# Fitting a nanobody to a ribonuclease inhibitor from Atopostipes

This site on the Atopostipes ribonuclease inhibitor posed a mixed chemical problem. Its strands and loops placed hydrophobic side chains beside polar and acidic ones, so a binder had to cover the greasy patches without stranding charges or hydrogen-bonding groups away from water. All structures and binding effects described here were computed, and none were measured.

Target sequence: MKIMVIDGDFMVTKDLMYAHLNRVFSFPKYFGSNLDALWDVLNESSEPTVVEFTHVNAVIEHLGKYGEKLVSIFHQLDEENEFYTVNFYPGEIKANK

Starting nanobody: QVQLQESGGGLVQAGGSLRLSCAASGSIFSINAMGWYRQAPGKQRELVAAIMKKGGASYANSVKGRFTISRDNAANTVYLQMNSLKPEDTAVYYCNVIARLPGELARDYWGQGTQVTVSS

A model of the two together, with the target as the first chain:
């Protein structure tokens, strides 16, 4: 089982967003860096995965409507793919105690 | 804290069955995933089975069709029904839970392990 931490603070531009996602998920080299391609590669695996989406408000501040579309993809992933659980964190969260 | 209580291990003849249980307790906000790993002497720890919050189950190829994972969300408990056991299934079995405490990120929690020994 995997825990994947993605951080909206690193998603300052579209290119930086895709670089961050690729670093965390290790997408194949053919990844096209668009939202449809993102959906497809996230659904290629059946490995049990928990996604911690941190600083969600920051990605919306950086990318506006495109950031909202990214967040919607992860909501859809959580709802539709039984091998994923996604937790959403709007802003700062306390370190594990 | 999260505490894991494992039970159901022991000695069984080949072809027999065992049922492992692991109950999670503590100040838990949510349990995102639960599963079982095993480690035989001289081998790396491997994932045996996992079950996600929504019921998606994954199995190692070596146990497909013989082992069944299930969870009771009300009791925060995961079960591993192990049928048609083989000597190769001999290992220490570890419960693994991915859970959130209130106000915290999800993290791994591990049981102490329970021995399963399958005699030929």
């Amino acid at each position: 089982m995997k825990i994947m931490v993605i951080d909206g603070d690193f998603m300052v531009t579209k290119d930086l967003m895709y670089a961050h996602l690729n670093r965390v998920f290790s997408f194949p080299k053919y990844f096209g860096s668009n939202l449809d391609a993102l959906w497809d590669v996230l659904n290629e695996s059946s490995e049990p995965t928990v996604v911690e989406f941190t600083h969600v408000n920051a990605v919306i501040e950086h990318l506006g409507k495109y950031g909202e579309k990214l967040v919607s993809i992860f909501h859809q992933l959580d709802e539709e793919n039984e091998f994923y659980t996604v937790n959403f964190y709007p802003g700062e969260i306390k370190a594990n105690k | 804290q999260v505490q894991l209580q494992e039970s159901g291990g022991g000695l069984v003849q080949a072809g027999g069955s065992l049922r492992l249980s692991c109950a999670a307790s503590g100040s838990i906000f949510s349990i995102n995933a639960m599963g079982w790993y095993r480690q035989a002497p001289g081998k790396q720890r491997e994932l045996v089975a996992a079950i996600m919050k929504k019921g998606g189950a994954s199995y190692a190829n070596s146990v497909k069709g013989r082992f069944t994972i299930s969870r009771d969300n009300a009791a925060n408990t995961v079960y591993l029904q192990m049928n048609s056991l083989k000597p190769e299934d001999t290992a220490v079995y570890y419960c693994n839970v991915i859970a959130r405490l209130p106000g915290e990120l999800a993290r791994d929690y591990w049981g102490q392990g329970t021995q399963v020994t399958v005699s030929s």

Numbering is sequential along each chain, following no antibody scheme. In the starting model, the binder's Tyr37, Ala50 and Ile98 gathered around target Met1. CDR1 touched the target's strands, CDR2 met the loops bearing Pro48 and Phe83, and CDR3 reached target Glu52 and Tyr89. Each mutant was built from, and compared with, the best design so far, called the parent sequence.

## 1. Asn32Phe/Met52Ala/Lys53Ser

Asn32Phe/Met52Ala/Lys53Ser left predicted binding about unchanged, and the parent sequence stayed. Phe32 lay against target Asn87 but could not keep the hydrogen bond to it, while Ala52 retained only target Pro48 and Phe83 from methionine's broad footprint. Binder Lys54 gained a salt bridge to target Asp78, so gains may have offset losses.

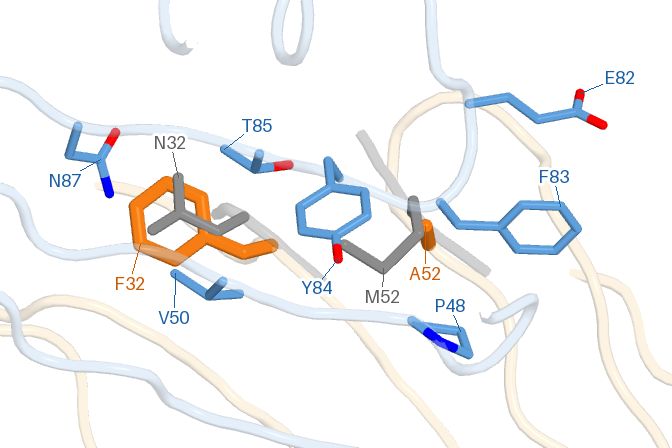
Met52Ala and Asn32Phe near target Pro48, Phe83 and Asn87, with old side chains gray, new ones orange and target residues blue. The close-ups each come from a single predicted structure, whose polar contacts are dashed; some don't hold up in repeat predictions, and the text doesn't count them.

## 2. Ala50Glu/Gly103Asn

In the Ala50Glu/Gly103Asn mutant, predicted recognition of the target was far poorer. Like alanine, Glu50 touched target Met1 and Pro48, and it added a hydrogen bond to the Met1 backbone. Placing a carboxylate among these nonpolar side chains may have cost more than the bond returned. Binder position 103 stayed peripheral, although Leu105 nearby lost contact with target Glu52.

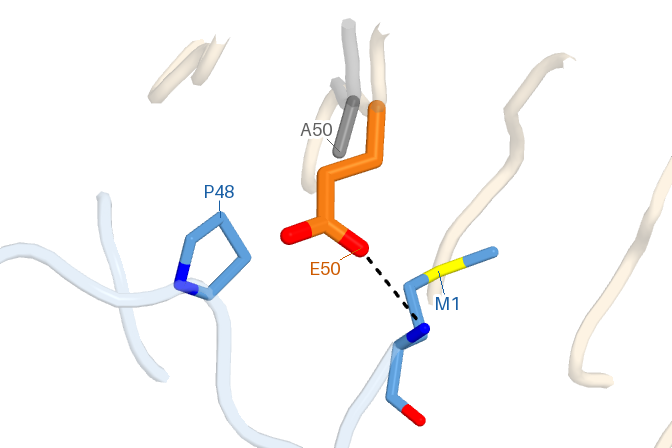
Ala50Glu beside target Met1 and Pro48.

## 3. Gly35Tyr/Arg100Leu

The Gly35Tyr/Arg100Leu mutations severely compromised computed affinity, and no reliable complex emerged. Leucine could not supply Arg100's hydrogen bond to target Tyr89, and tyrosine may have been too bulky where Gly35 had grazed target Met1.

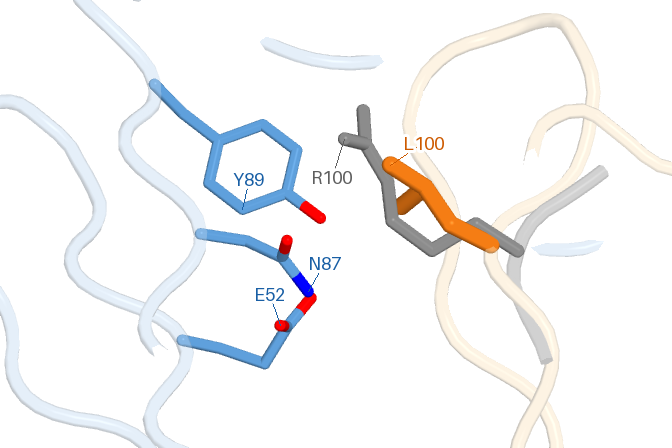
Arg100Leu, laid onto the parent's pose, near target Glu52, Asn87 and Tyr89.

## 4. Ser58Arg/Asn96Ser

Judging by the prediction, the Ser58Arg/Asn96Ser mutant's affinity was higher than that of the parent sequence. Ser58 had touched target Pro48, whereas arginine also reached Glu47, plausibly a favorable neighbor for a positive charge. The shorter Ser96 largely withdrew from target Met1. Their contributions could not be separated, and both were carried forward.

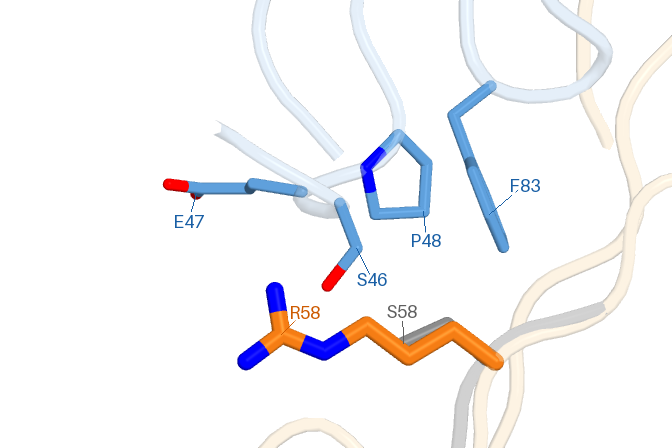
Ser58Arg near target Ser46, Glu47 and Pro48.

## 5. Ala50Val/Arg58His

As far as predicted binding went, Ala50Val/Arg58His was detrimental. Histidine, shorter and mostly uncharged, kept target Pro48 but lost Glu47. Val50 met the same partners as alanine, perhaps with more crowding, and binder Lys54 lost a hydrogen bond to the backbone of target Glu79.

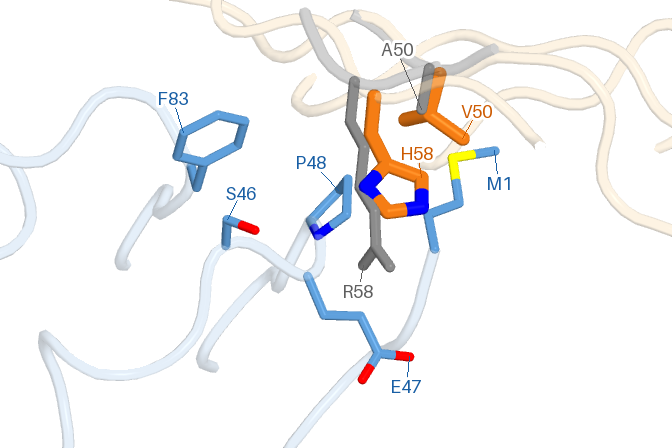
Arg58His and Ala50Val near target Met1, Glu47 and Pro48.

## 6. Ala50Met/Lys54Asn/Arg58Asn

Ala50Met/Lys54Asn/Arg58Asn greatly weakened modelled binding, leaving the nanobody's placement uncertain. Lys54 had bonded to the backbone of target Asp78 and Glu79, and Arg58 had rested on target Glu47. Removing positive charge near these acids while enlarging binder position 50 offered a plausible explanation.

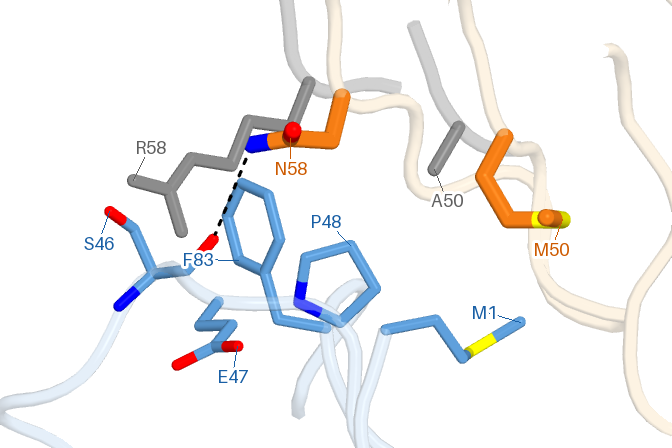
Arg58Asn and Ala50Met near target Met1, Glu47 and Pro48.

## 7. Asn32Tyr/Met52Leu/Glu104Ala

In the Asn32Tyr/Met52Leu/Glu104Ala mutant, computed recognition was much poorer. Without a dependable structure, only the old contacts offered clues. Tyrosine replaced the small amide that had bonded to target Asn87, and branched leucine may have fitted between target Pro48 and Phe83 less readily than flexible methionine. Binder Glu104 had made little contact.

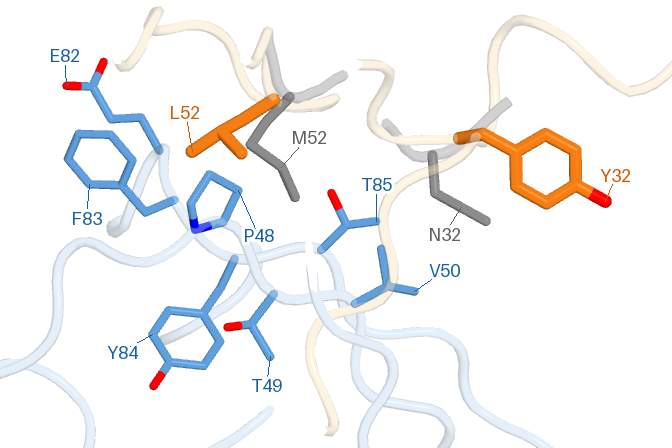
Asn32Tyr and Met52Leu, laid onto the parent's pose, near target Pro48, Val50 and Phe83.

## 8. Ala50Val/Met52Phe

The Ala50Val/Met52Phe mutations sharply reduced predicted affinity, and the mutant could not be placed with confidence. Both original side chains had leaned on target Pro48, so adding a branch and a rigid ring may have overfilled that space.

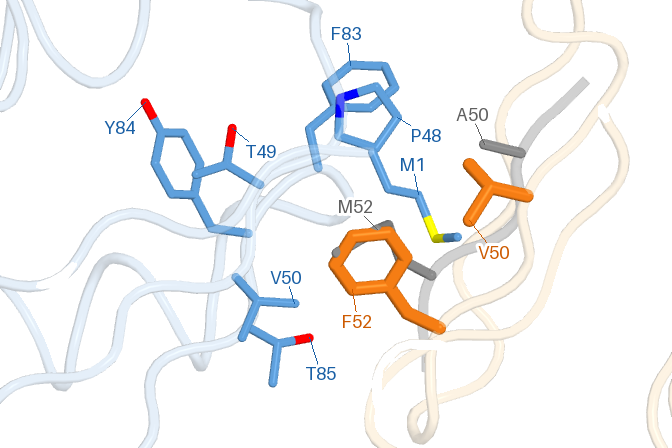
Met52Phe and Ala50Val near target Met1, Pro48 and Phe83.

## 9. Asn32Thr/Gly35Asn

The Asn32Thr/Gly35Asn mutant's expected affinity was far lower than that of the parent sequence, with no clear binding geometry. Threonine may have been too short to reproduce Asn32's hydrogen bond to target Asn87. Asn35 also introduced a polar side chain near target Met1, where glycine had needed almost no room.

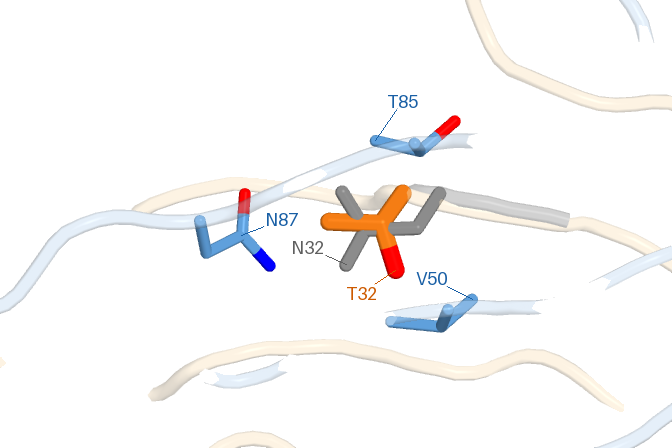
Asn32Thr beside target Val50, Thr85 and Asn87.

## 10. Lys53Ser/Asp108Gln

For predicted binding, Lys53Ser/Asp108Gln was beneficial, and both mutations joined the parent sequence. Neither position did more than brush the target, before or after. However, binder Lys54 left target Glu79, forming a salt bridge with Asp78 and a hydrogen bond to the Tyr84 backbone. Those bonds had also appeared in mutant 1, suggesting that the shared Lys53Ser repositioned its neighbor. Removing Asp108's negative charge may have helped too.

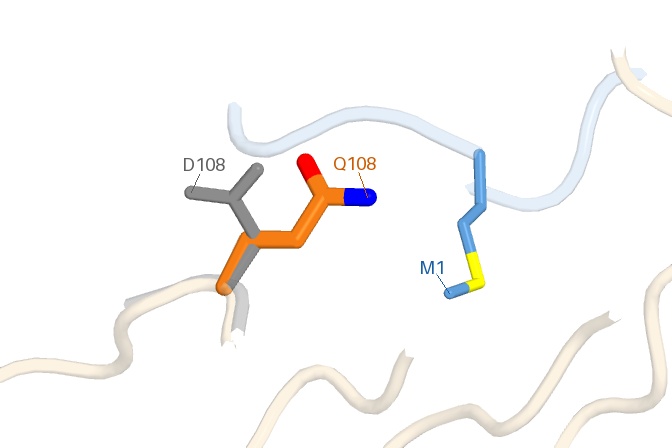
Asp108Gln near target Met1.

## 11. Leu105Pro/Ala106Phe

Leu105Pro/Ala106Phe drastically weakened computed binding. Leu105 had spanned target Glu52, Tyr89 and Ile93, but proline kept only Ile93. Phe106 touched target Val50 and lacked alanine's backbone hydrogen bond to Glu52. Binder Asn32 also lost its bond to target Asn87, suggesting that the disturbance spread beyond CDR3.

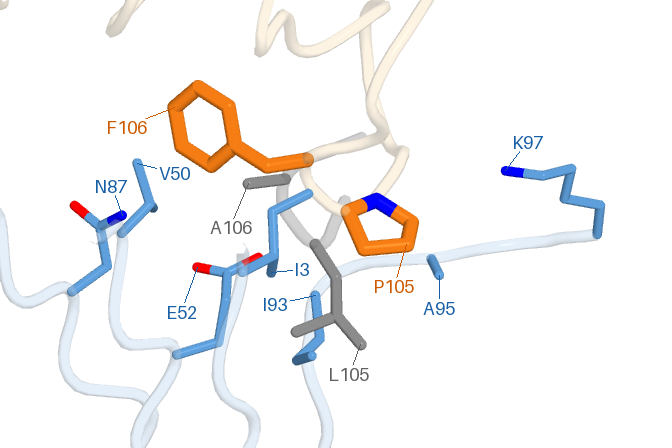
Ala106Phe and Leu105Pro near target Val50, Glu52 and Ile93.

## 12. Ser96Ala/Glu104Arg

In the Ser96Ala/Glu104Arg mutant, predicted recognition was intact but about the same, so neither mutation was kept. Ala96, like serine, only skimmed target Met1. Arg104 preserved glutamate's contact with target Asn96, adding Lys94 and a hydrogen bond to the Ala95 backbone. Extra contacts on this possibly mobile tail may have been worth little.

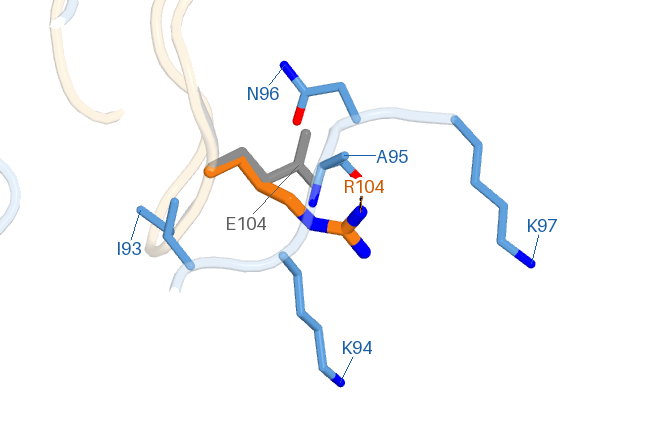
Glu104Arg near target Lys94, Ala95 and Asn96.

## 13. Met52Pro/Gly56Asn

The Met52Pro/Gly56Asn mutations badly compromised modelled affinity and yielded no trustworthy complex. Met52 had covered target Pro48 and the stretch from Glu82 to Thr85, with binder Gly56 close by. Proline restricts the backbone and glycine permits unusual turns, so either mutation could have distorted CDR2.

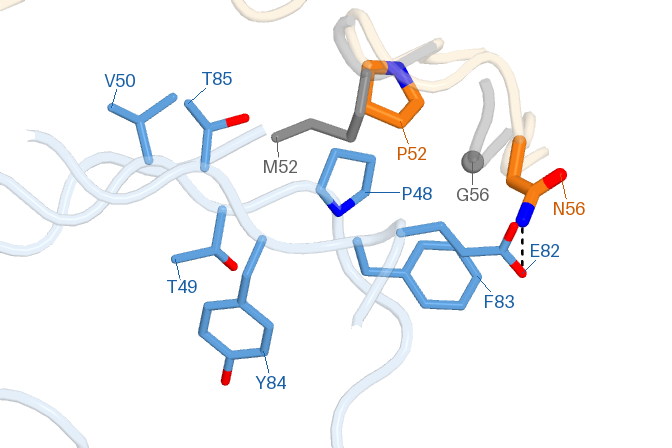
Met52Pro and Gly56Asn near target Pro48, Glu82 and Phe83.

## 14. Asn32Val/Met52Ile/Ile98Trp

Compared with the parent sequence, the Asn32Val/Met52Ile/Ile98Trp mutant had much lower predicted affinity, and its orientation was unresolved. Val32 had no polar group for target Asn87, and Ile52 added branching near the backbone. Tryptophan may have been too large where Ile98 had nestled against target Met1, Lys2, Ile3 and Val50.

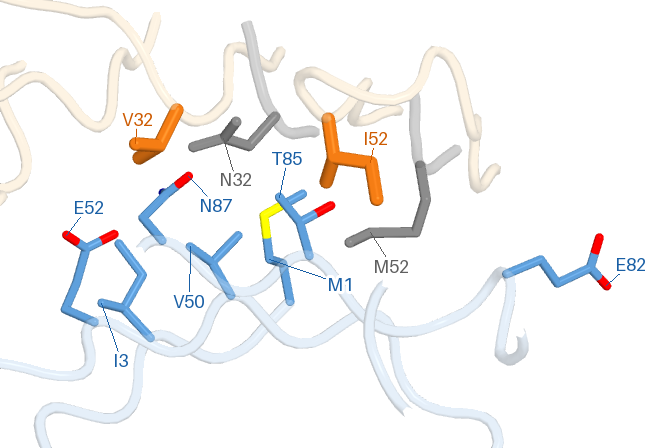
Met52Ile and Asn32Val with target Val50, Glu82, Thr85 and Asn87.

## 15. Phe29Leu/Ser30Asp/Met52Ala

In terms of computed binding, Phe29Leu/Ser30Asp/Met52Ala was beneficial, and all three mutations were carried forward. Binder positions 29 and 30 made no lasting target contact in either form, leaving their role unexplained. Ala52 kept only target Pro48 and Phe83, yet hydrogen bonds appeared from binder Ser53 to target Thr85, from binder Arg100 to target Asn87, and between the backbones of binder Gly56 and target Glu82. The smaller side chain may have let CDR2 settle closer, although Met52Ala was never tested alone.

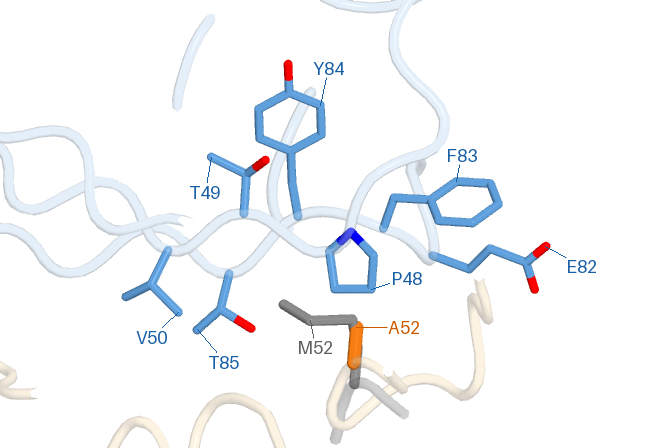
Met52Ala near target Pro48, Glu82, Phe83 and Thr85.

## 16. Arg58Glu/Arg100Lys

Arg58Glu/Arg100Lys weakened predicted binding. Glu58 put a negative charge beside target Glu47, probably turning attraction into repulsion. Lys100 preserved the hydrogen bond to target Tyr89 but lost the one to Asn87, consistent with an amine bridging less well than arginine's broad guanidinium group.

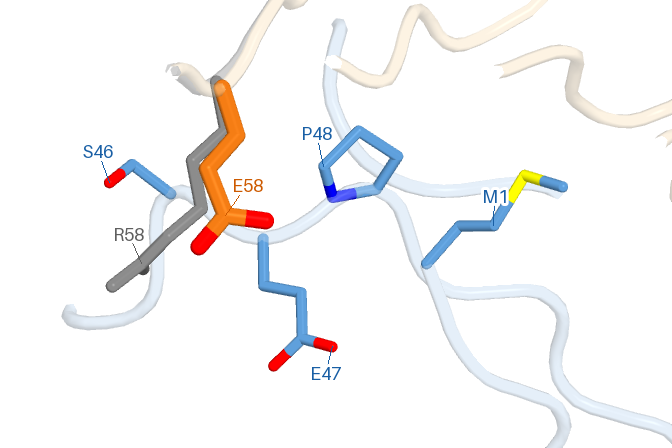
Arg58Glu near target Ser46, Glu47 and Pro48.

## 17. Asn32Arg/Ala50Ile

In the Asn32Arg/Ala50Ile mutant, modelled recognition was far poorer, and no convincing arrangement was found. Arginine may have been too long for Asn32's place against target Val50, Thr85 and Asn87, while Ile50 may have crowded target Met1 and Pro48.

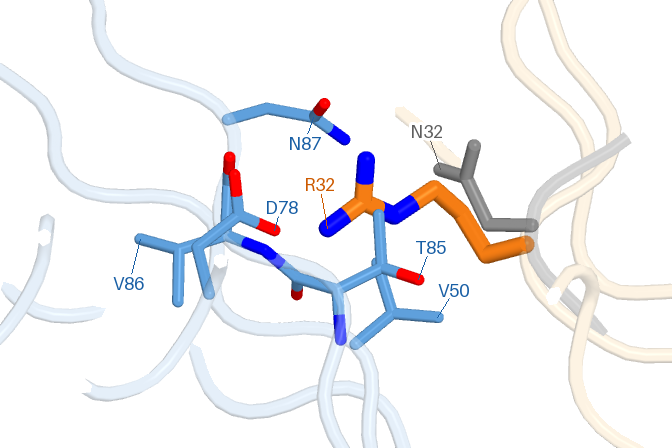
Asn32Arg, laid onto the parent's pose, near target Val50, Thr85 and Asn87.

## The final design and what the target wants

The best design was mutant 15, predicted to bind far better than the starting nanobody. It carried Phe29Leu/Ser30Asp/Met52Ala/Lys53Ser/Ser58Arg/Asn96Ser/Asp108Gln.

Final sequence: QVQLQESGGGLVQAGGSLRLSCAASGSILDINAMGWYRQAPGKQRELVAAIASKGGARYANSVKGRFTISRDNAANTVYLQMNSLKPEDTAVYYCSVIARLPGELARQYWGQGTQVTVSS

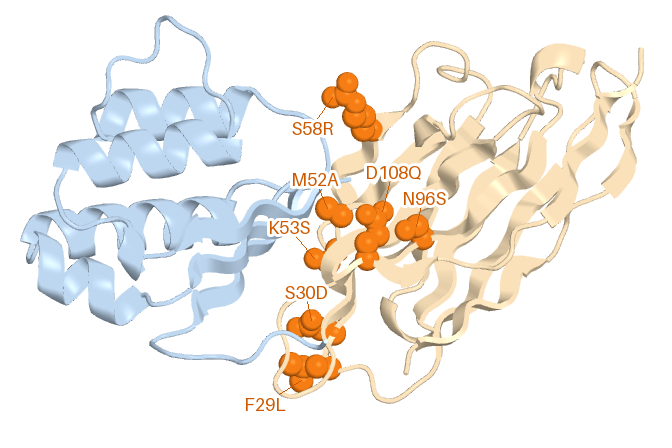
The final complex, with the target pale blue, the binder pale orange and side chains that differ from the start as orange spheres.

Because every mutant combined mutations, preferences at single positions remain inferences. In CDR2, the predictions favored small residues against the target's nonpolar patch: Ala50 on target Met1 and Pro48, and Ala52 on Pro48 and Phe83. Around these, they favored Ser53 and Gly56 for close hydrogen bonding, and positive charges facing acids, with Lys54 at target Asp78 and Arg58 at target Glu47.

Elsewhere, the predictions favored keeping the binder's polar links: Asn32 and Arg100 to target Asn87, Arg100 to target Tyr89, and the Ala106 backbone to target Glu52. The binder's aliphatic Ile98 and Leu105 supplied hydrophobic contact, while Tyr37, never varied, bonded to the backbone of target Met1.

The binder changes to avoid, by these predictions, were added bulk at positions 35, 50 or 98, branched or cyclic side chains at 52, an acid at 58, and proline at 105 paired with an aromatic ring at 106. Overall, they favored a compact, uncrowded surface bordered by well-placed hydrogen bonds and positive charges.